# Editing a nanobody against a Spirochaetota zinc-ribbon protein

The target was a zinc-ribbon domain-containing protein from a Spirochaetota bacterium, or possibly one domain of it: MVYFCQNCFKEIPPDATLCPFCGADIKKYDLQTFEDKLIHALHHPLPDTVNIAITVLGNIQSRKAVKPLKELFNKTSDPYIQKEILDALFAIGTKESIRFVKTMLAHTNVIVRKEAEMLVKKL

The starting binder was a nanobody of 122 residues: QVQLQESGGGLVQPGGSLRLSCSASGSTSNILMMGWYRQALGKQRELVANILDGGNTFYIDSVKGRFTISRDNAKNMVYLQMNSLKPEDTAVYFCNALQAASPDSNDPEEYWGQGTQVTVSS

Computed backbone of the complex, before any changes:
Amino acid sequence: MVYFCQNCFKEIPPDATLCPFCGADIKKYDLQTFEDKLIHALHHPLPDTVNIAITVLGNIQSRKAVKPLKELFNKTSDPYIQKEILDALFAIGTKESIRFVKTMLAHTNVIVRKEAEMLVKKL
Amino acid sequence: QVQLQESGGGLVQPGGSLRLSCSASGSTSNILMMGWYRQALGKQRELVANILDGGNTFYIDSVKGRFTISRDNAKNMVYLQMNSLKPEDTAVYFCNALQAASPDSNDPEEYWGQGTQVTVSS
Repeated sequence: MVYFCQNCFKEIPPDATLCPFCGADIKKYDLQTFEDKLIHALHHPLPDTVNIAITVLGNIQSRKAVKPLKELFNKTSDPYIQKEILDALFAIGTKESIRFVKTMLAHTNVIVRKEAEMLVKKL
Repeated sequence: QVQLQESGGGLVQPGGSLRLSCSASGSTSNILMMGWYRQALGKQRELVANILDGGNTFYIDSVKGRFTISRDNAKNMVYLQMNSLKPEDTAVYFCNALQAASPDSNDPEEYWGQGTQVTVSS
């Protein structure tokens, strides 16, 4: 198995954490590329694909995803997607993401409001 | 299509250890992430740990320091070393993989194993 550095494109060991040729942080580039793919998938037309992206971004606690997840929450009318977004924002756990979850305690939709209530109890 | 097969489950006493293995076969190119979820009786399936193709690992708080996820990319294998097991770790453990259709695809697909039982009781 052969890997290439995303910065200098030279062949590097599969387990490299730093490129031995240019010093690039291999894990950092790999994580950034993965996050970008999933943030892009938030706009997919199929709900199953969108839900996968939401769930995984929450699981890896992607701080980069907080703003895109909030934007998706505001664009969608599907309360089950909104529920999944609250779960992901709670798992990411920044001050901004938790504040957003708390504001949903006043949401008019019962699915969203009950999820926000359940998540806030875990604080 | 990716096929996942778990092994290594069983019955152990509290404080014991188990090592779970998951092999990926079939069309295994462009696997972005592998990992483990678990589902206890009467509960929702929850994340345990993920590992990215490049080696980044992620754990839920309740398993940090006790569980270690690792991957052999050459063999398309993922492992979960579970130490200091507690009764609350009792669950069916599922291997999971996230695959892109091509290196540039934004269409991630999930694949699941059938699960392996882990039981921690005295």

The site was mostly helical. The binder's CDR1 and CDR2 loops met the target's Leu31, Phe34, Val56 and Ile60, with hydrogen bonds to Lys27 and Asp30 alongside. CDR3 ran past the target's Lys37, His40 and His44 to Thr49 and Ile52, while the framework reached the target's Asn59 and its N-terminal loop at Met1 and Tyr3. Numbering is sequential along each chain and follows no antibody scheme.

Every structure and binding effect described here was computed, and none was measured. Each candidate was made from, and compared with, the best design so far, called the parent sequence.

## 1. Asn50→Leu + Asn56→Tyr + Glu110→Ser

In the binder's CDR2, Asn50 grazed the target's Asn59 and Asn56 hydrogen-bonded to the backbone of Lys27, while Glu110 in CDR3 lay against Ile52. Predicted binding was weaker.

Leu50 reached the target's Val56 and Ser110 bonded to Asp48, but Tyr56 found no stable partner. The binder shifted, losing its Tyr37, Phe58 and Leu98 contacts, which probably outweighed the gains.

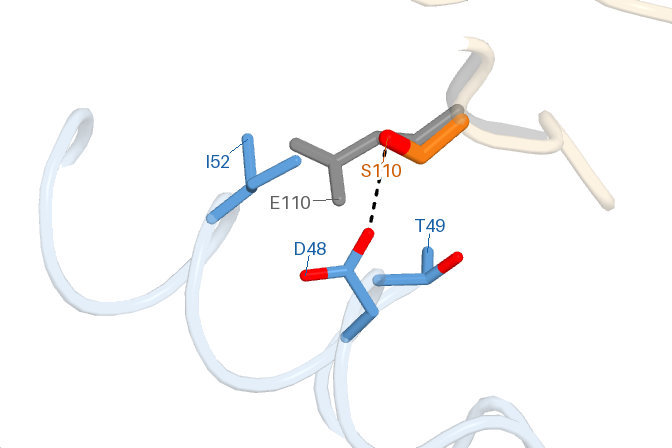
Glu110→Ser near the target's Asp48, Thr49 and Ile52, with the old binder laid onto the new pose (in close-ups, old side chains are gray, new ones orange and target residues blue). Each close-up shows one of several predicted models, with close polar atoms joined by dashes; only those that persist from model to model count as bonds in the text.

## 2. Phe58→Val

The binder's Phe58, in CDR2, rested on the target's Ile60. This single edit was predicted to destabilize the complex severely.

No reliable binding arrangement emerged. Valine is also hydrophobic but much shorter, so the ring's reach and broad surface probably mattered.

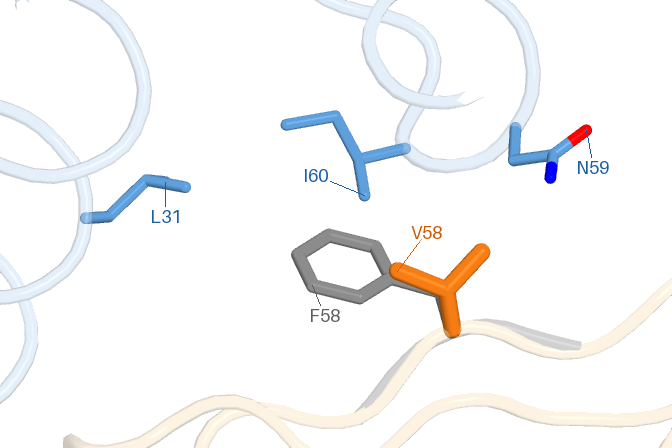
Phe58→Val, laid onto the parent's pose, near the target's Leu31, Asn59 and Ile60.

## 3. Asp53→Asn

Asp53, in the binder's CDR2, only brushed the target's Tyr3 and Asp30. The modelled interaction got stronger, and this candidate became the parent sequence.

Asn53 settled against the target's Tyr3 and hydrogen-bonded to it through its own backbone. Asparagine keeps aspartate's shape without its charge, so relief of repulsion from the target's Asp30 was a likely explanation.

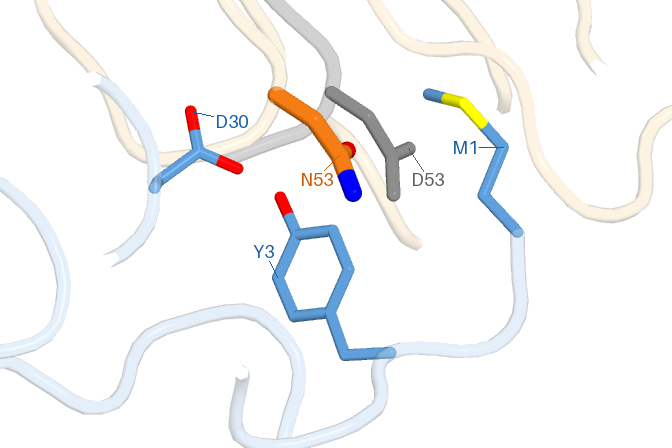
Asp53→Asn beside the target's Met1, Tyr3 and Asp30.

## 4. Asn53→Asp + Gly54→Ser + Asp104→Gly

The binder's Asn53 held the target's Tyr3, the backbone of Gly54 bonded to Asp30, and Asp104 in CDR3 skimmed Lys37. The combination was strongly disfavored by the calculation.

The binder could not be placed with confidence. Restoring the charge at 53 undid the previous gain, and serine may have crowded the turn at 54, though the edits could not be separated.

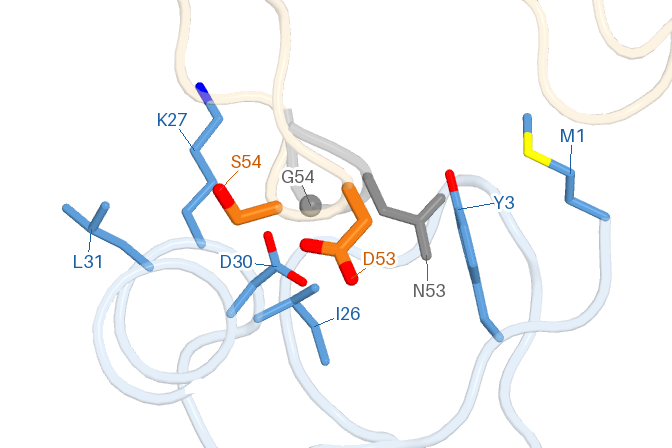
Asn53→Asp + Gly54→Ser, laid onto the parent's pose, near the target's Tyr3, Lys27 and Asp30.

## 5. Asn56→Asp + Asp107→Arg

Both binder residues made hydrogen bonds, Asn56 to the backbone of the target's Lys27 and Asp107, in CDR3, to His44. The pair of edits was expected to reduce affinity sharply.

There was no dependable pose to inspect. Aspartate lacks asparagine's side-chain hydrogen-bond donor, and arginine replaces a short acceptor with a long, positive donor, so either bond could have been lost.

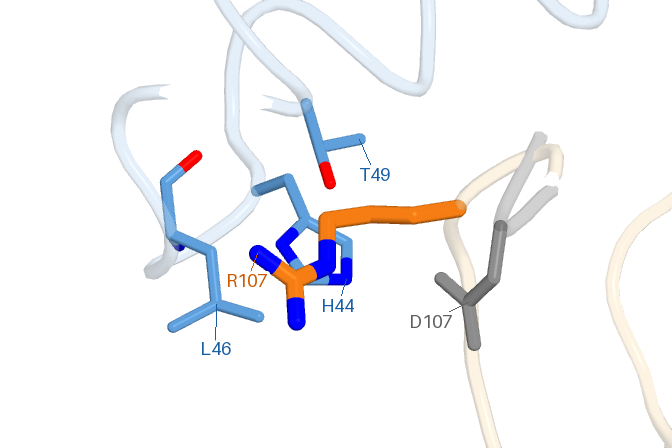
Asp107→Arg, laid onto the parent's pose, near the target's His44, Leu46 and Thr49.

## 6. Leu98→Val + Asn106→Thr

Within the binder's CDR3, Leu98 leaned on the target's Phe34 and Asn106 on His40. Predicted binding fell a long way.

Thr106 still met the target's His40 and added Lys37, but Val98 left Phe34 and only grazed Val56. Lost hydrophobic cover over Phe34 was a plausible cause, although neither edit was tried alone.

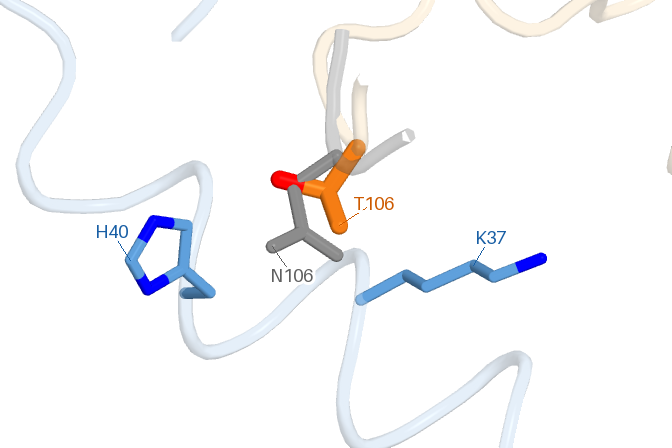
Asn106→Thr beside the target's Lys37 and His40.

## 7. Asn53→Phe + Pro108→Leu

The binder's Asn53 sat against the target's Tyr3, and Pro108 in CDR3 nestled among Leu38, Ala41 and Thr49. These edits were predicted to stabilize the complex, and both passed into the parent sequence.

Phe53 lay against the target's Tyr3 and Asp30, while Leu108 touched its surroundings only lightly. The binder's Asn73 exchanged contact with the target's Met1 for a bond to the Pro14 backbone. The larger nonpolar surface at 53 may have helped, but the credit belonged to the pair.

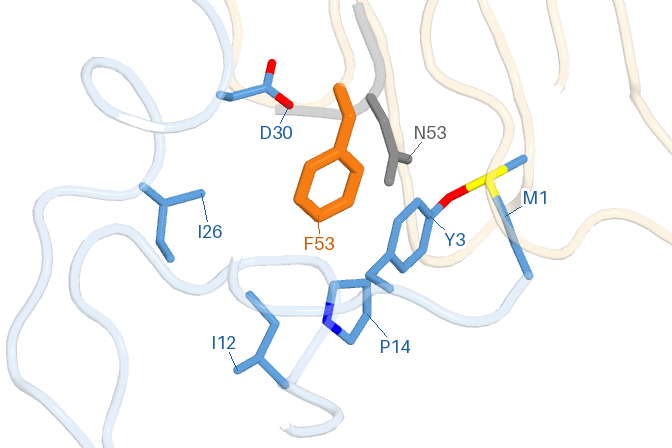
Asn53→Phe among the target's Tyr3, Pro14, Ile26 and Asp30.

## 8. Ser29→Arg + Ser105→Lys + Leu108→Val

All these binder residues made light contact: Ser29 in CDR1 with the target's Val2, Ser105 with Lys37, and Leu108 with the patch around Thr49 and Ile52. The modelled interaction became much weaker.

No trustworthy pose was found. A lysine beside the target's Lys37 might have been repelled, but the faint original contacts explained little.

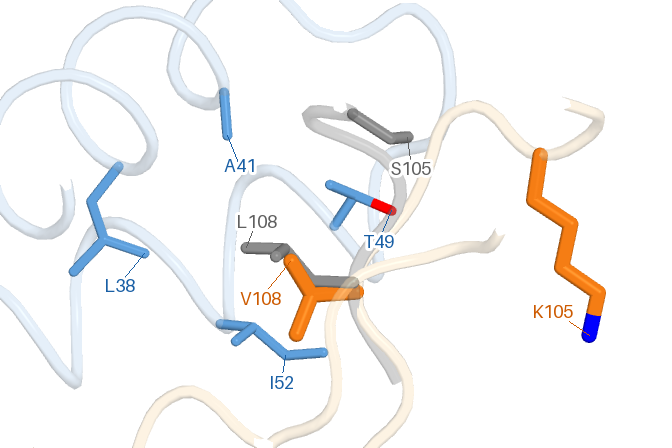
Leu108→Val + Ser105→Lys, laid onto the parent's pose, with the target's Leu38, Ala41, Thr49 and Ile52.

## 9. Phe53→Asp

The binder's Phe53 covered the target's Tyr3 and Asp30. The calculation strongly disfavored this lone edit.

Asp53 kept no lasting contact, and the binder's Gly54 and Asn56 lost their hold on the target's Asp30 and Lys27. Trading a ring for a negative charge near Asp30 apparently loosened that whole stretch of CDR2.

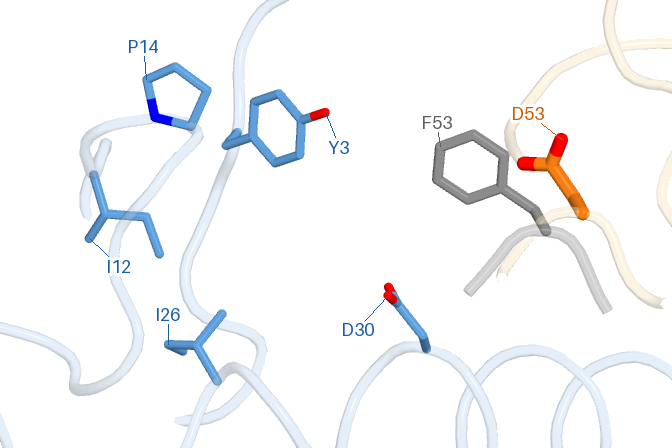
Phe53→Asp near the target's Tyr3, Ile26 and Asp30.

## 10. Thr28→Val + Asp104→Glu + Asn106→Tyr

The binder's Thr28, in CDR1, touched the target's Met1, Asp104 brushed Lys37, and Asn106 lay against Ala41. A large loss of affinity was predicted.

Val28 kept the target's Met1, Glu104 had no regular partner, and Tyr106 moved onto Lys37 and His40. The binder's Ala74 also left the target's Pro14. These modest changes did not readily explain so large a drop.

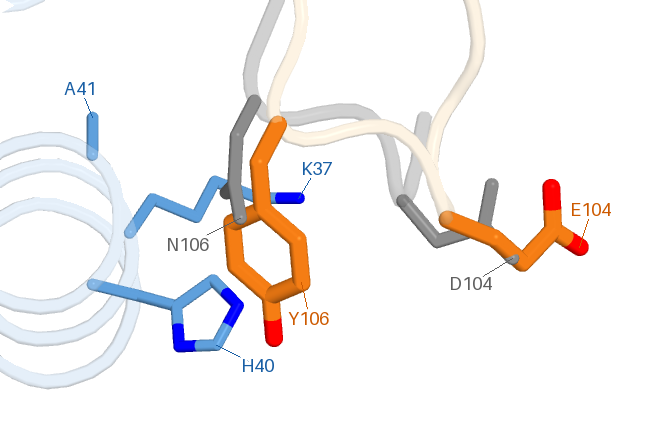
Asn106→Tyr + Asp104→Glu near the target's Lys37, His40 and Ala41.

## 11. Gly54→Asn + Phe58→Val

The binder's Gly54 bonded through its backbone to the target's Asp30, and Phe58 rested on Ile60. Predicted binding was far weaker.

Val58 still reached the target's Ile60, but Asn54 lost the Asp30 bond. The binder slid, gaining CDR1 contacts while Leu52, Phe53 and Asn56 lost theirs with the target's Leu31, Tyr3 and Lys27. Val58 had already been costly alone, so the effect of Asn54 remained uncertain.

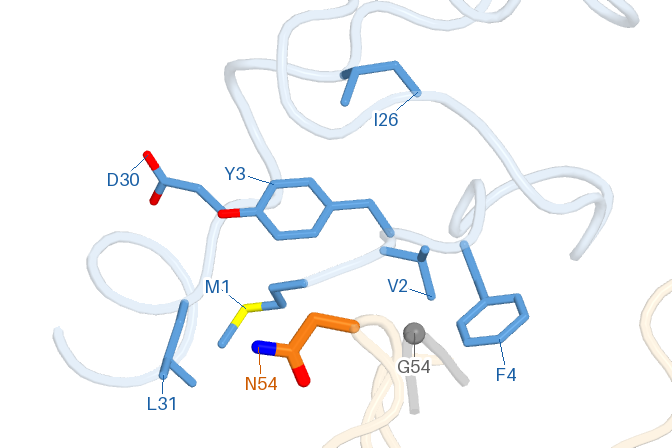
Gly54→Asn near the target's Tyr3, Phe4, Asp30 and Leu31.

## 12. Gly55→Arg + Phe58→Tyr + Asn106→Trp

The binder's Gly55, in CDR2, skimmed the target's Lys27, while Phe58 met Ile60 and Asn106 met Ala41. Together the edits were predicted to destabilize the complex greatly.

Tyr58 retained the target's Ile60 and Trp106 lay on Lys37, but Arg55 found no firm partner. The pose moved, taking the binder's Phe53 off the target's Tyr3 and breaking Gly54's bond to Asp30. The added bulk may not have fitted the original arrangement.

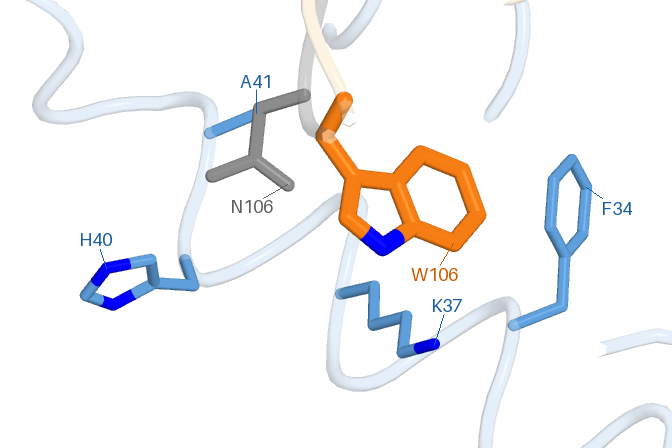
Asn106→Trp near the target's Phe34, Lys37, His40 and Ala41.

## 13. Thr28→Ile + Phe53→Asp + Asn56→Ser

The binder's Thr28 touched the target's Met1, Phe53 covered Tyr3 and Asp30, and Asn56 bonded to the Lys27 backbone while leaning on Lys27 and Leu31. The modelled interaction got weaker.

Asp53 hydrogen-bonded to the target's Tyr3 and Ser56 preserved the Lys27 bond. However, Ile28 and the framework lost contacts at the target's Met1 and Pro14. The polar bonds, and gains around the target's Lys37, seemingly could not replace the lost packing.

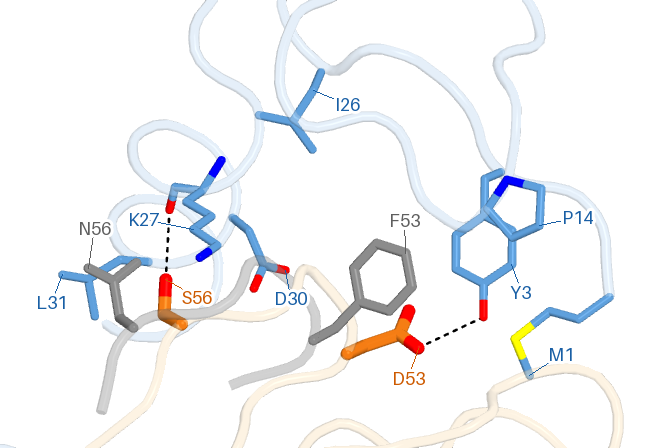
Phe53→Asp + Asn56→Ser near the target's Tyr3, Lys27, Asp30 and Leu31.

## 14. Ser29→Asn + Leu32→Tyr + Phe53→Ser

In the binder's CDR1, Ser29 grazed the target's Val2 and Leu32 rested on Phe34, while Phe53 in CDR2 lay over Tyr3 and Asp30. This candidate was expected to reduce affinity.

Asn29 brushed the target's Met1, Tyr32 spanned Phe34 and Lys37, and Ser53 bonded to Asp30. Contacts with the target's Phe4 and Pro14 disappeared. Again, a hydrogen bond at 53 seemed a poor exchange for the ring, though the other edits may have contributed.

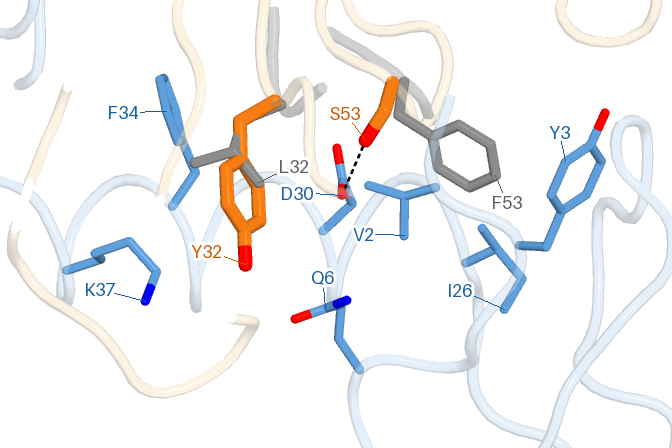
Phe53→Ser + Leu32→Tyr near the target's Tyr3, Asp30, Phe34 and Lys37.

## 15. Leu52→Ala + Gly54→Glu + Phe58→Glu

In the binder's CDR2, Leu52 sat on the target's Leu31 and Phe34, Gly54 bonded to Asp30, and Phe58 met Ile60. Predicted binding dropped steeply.

The calculation settled on no credible pose. Each edit had a plausible cost: alanine removed hydrophobic surface, Glu54 brought negative charge near the target's Asp30, and Glu58 set a charge against nonpolar Ile60.

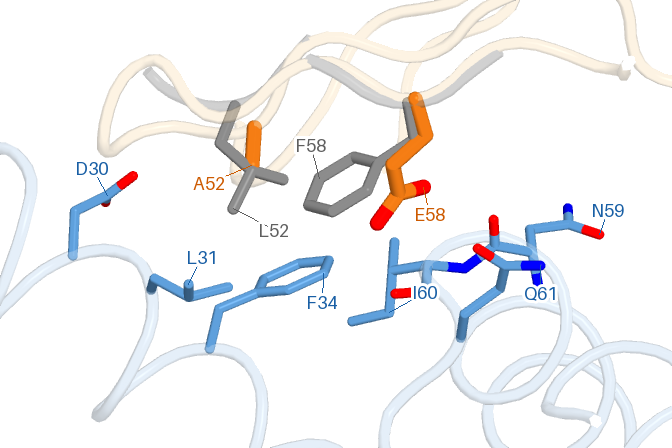
Phe58→Glu + Leu52→Ala, laid onto the parent's pose, near the target's Leu31, Phe34 and Ile60.

## 16. Leu52→Phe + Phe53→Leu + Phe58→Arg

The binder's Leu52 contacted the target's Leu31 and Phe34, Phe53 contacted Tyr3 and Asp30, and Phe58 contacted Ile60. This set was heavily disfavored by the calculation.

The binder's placement was again uncertain. Losing the ring at 58 might have been enough, so the result said little about either hydrophobic swap.

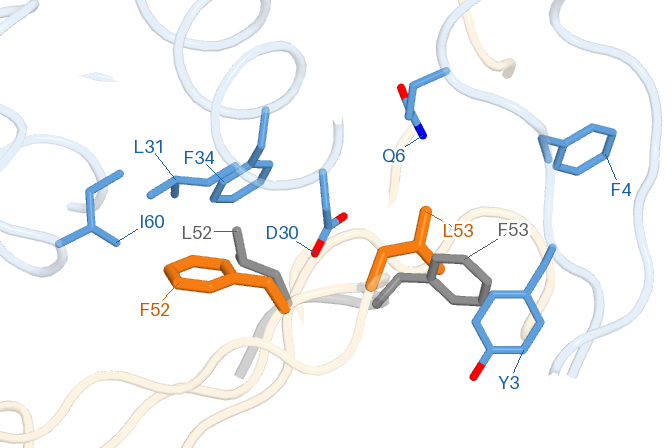
Phe53→Leu + Leu52→Phe with the target's Tyr3, Asp30, Leu31 and Phe34.

## 17. Thr28→Ile

Thr28, in the binder's CDR1, lay against the target's Met1. Predicted binding was essentially unchanged, and the parent sequence kept its threonine.

Ile28 made the same contact, and the binder's Leu32 and Ser105 picked up the target's Lys37 without evident benefit. Either branched side chain apparently served at this position.

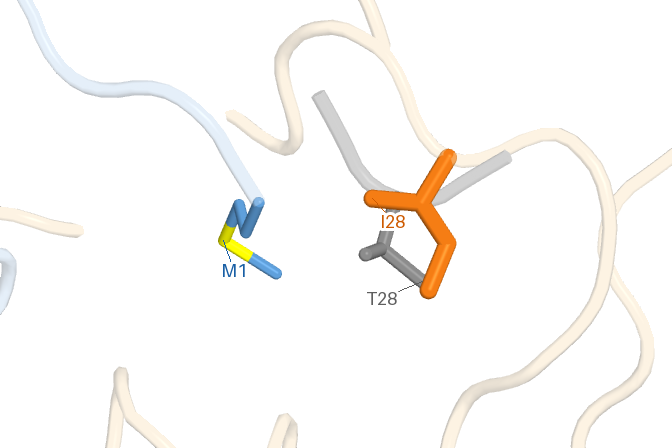
Thr28→Ile beside the target's Met1.

## 18. Phe53→Met + Pro103→Arg + Leu108→Ile

The binder's Phe53 covered the target's Tyr3 and Asp30. In CDR3, Pro103 touched the target's Phe4 and bonded through its backbone to Lys37, while Leu108 sat loosely near Thr49 and Ile52. The edits were expected to enhance affinity, and all were kept.

Met53 lay against the target's Met1 and Tyr3, Arg103 reached Phe9 while preserving the Lys37 bond, and Ile108 fitted against Thr49 and Ile52. The binder's Asn73 gained a backbone bond with the target's Met1, though some Pro14 contacts were lost. A closer fit in both loops probably helped, but no edit was isolated.

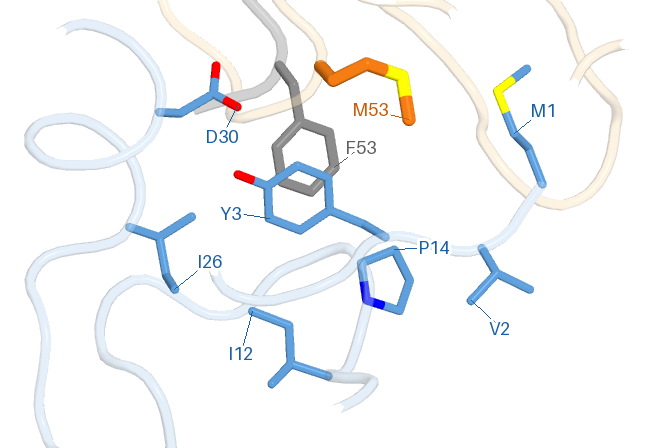
Phe53→Met among the target's Met1, Tyr3, Ile26 and Asp30.

## The resulting design

The best design overall was candidate 18: QVQLQESGGGLVQPGGSLRLSCSASGSTSNILMMGWYRQALGKQRELVANILMGGNTFYIDSVKGRFTISRDNAKNMVYLQMNSLKPEDTAVYFCNALQAASRDSNDIEEYWGQGTQVTVSS

It differed from the start by Asp53→Met + Pro103→Arg + Pro108→Ile. Its predicted binding was far stronger, and its interface was modelled with confidence.

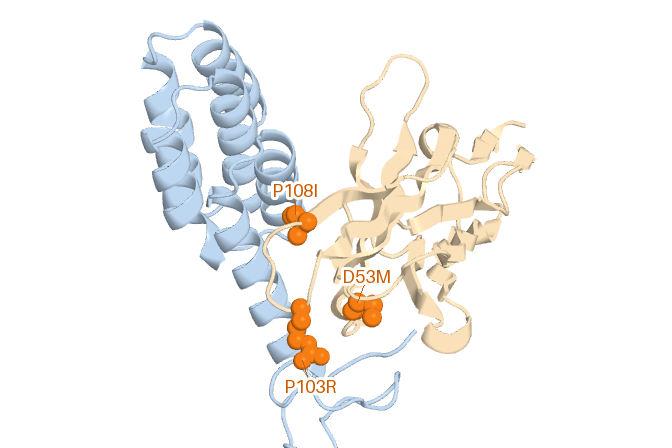
The whole final complex, with the target in pale blue, the binder in pale orange and side chains that differ from the start as orange spheres.

## What this target wants from a binder

The predictions favored hydrophobic cover over the target's Leu31, Phe34, Val56 and Ile60, supplied by the binder's Leu32, Met33, Leu52, Phe58 and Leu98. The evidence was clearest for Phe58, where valine alone was very costly and no candidate carrying a replacement improved.

At binder position 53, they favored an uncharged side chain able to lie against the target's Tyr3. Asparagine beat aspartate, and phenylalanine and methionine each came with further predicted gains, alongside other edits. In CDR3, the best combination placed Arg103 at the target's Phe9 and Ile108 at Thr49 and Ile52.

Around this packing, the favored designs kept small or polar binder residues for hydrogen bonds: Gly54 to the target's Asp30, Asn56 to Lys27, Asn106 to His40 and Asp107 to His44. Every candidate that changed one of them fared worse, though always with other edits present. Above all, the predictions argued against negative charge near the target's Asp30, against shortening the hydrophobic anchors, and against buying new contacts at the price of pulling CDR2 from its seat.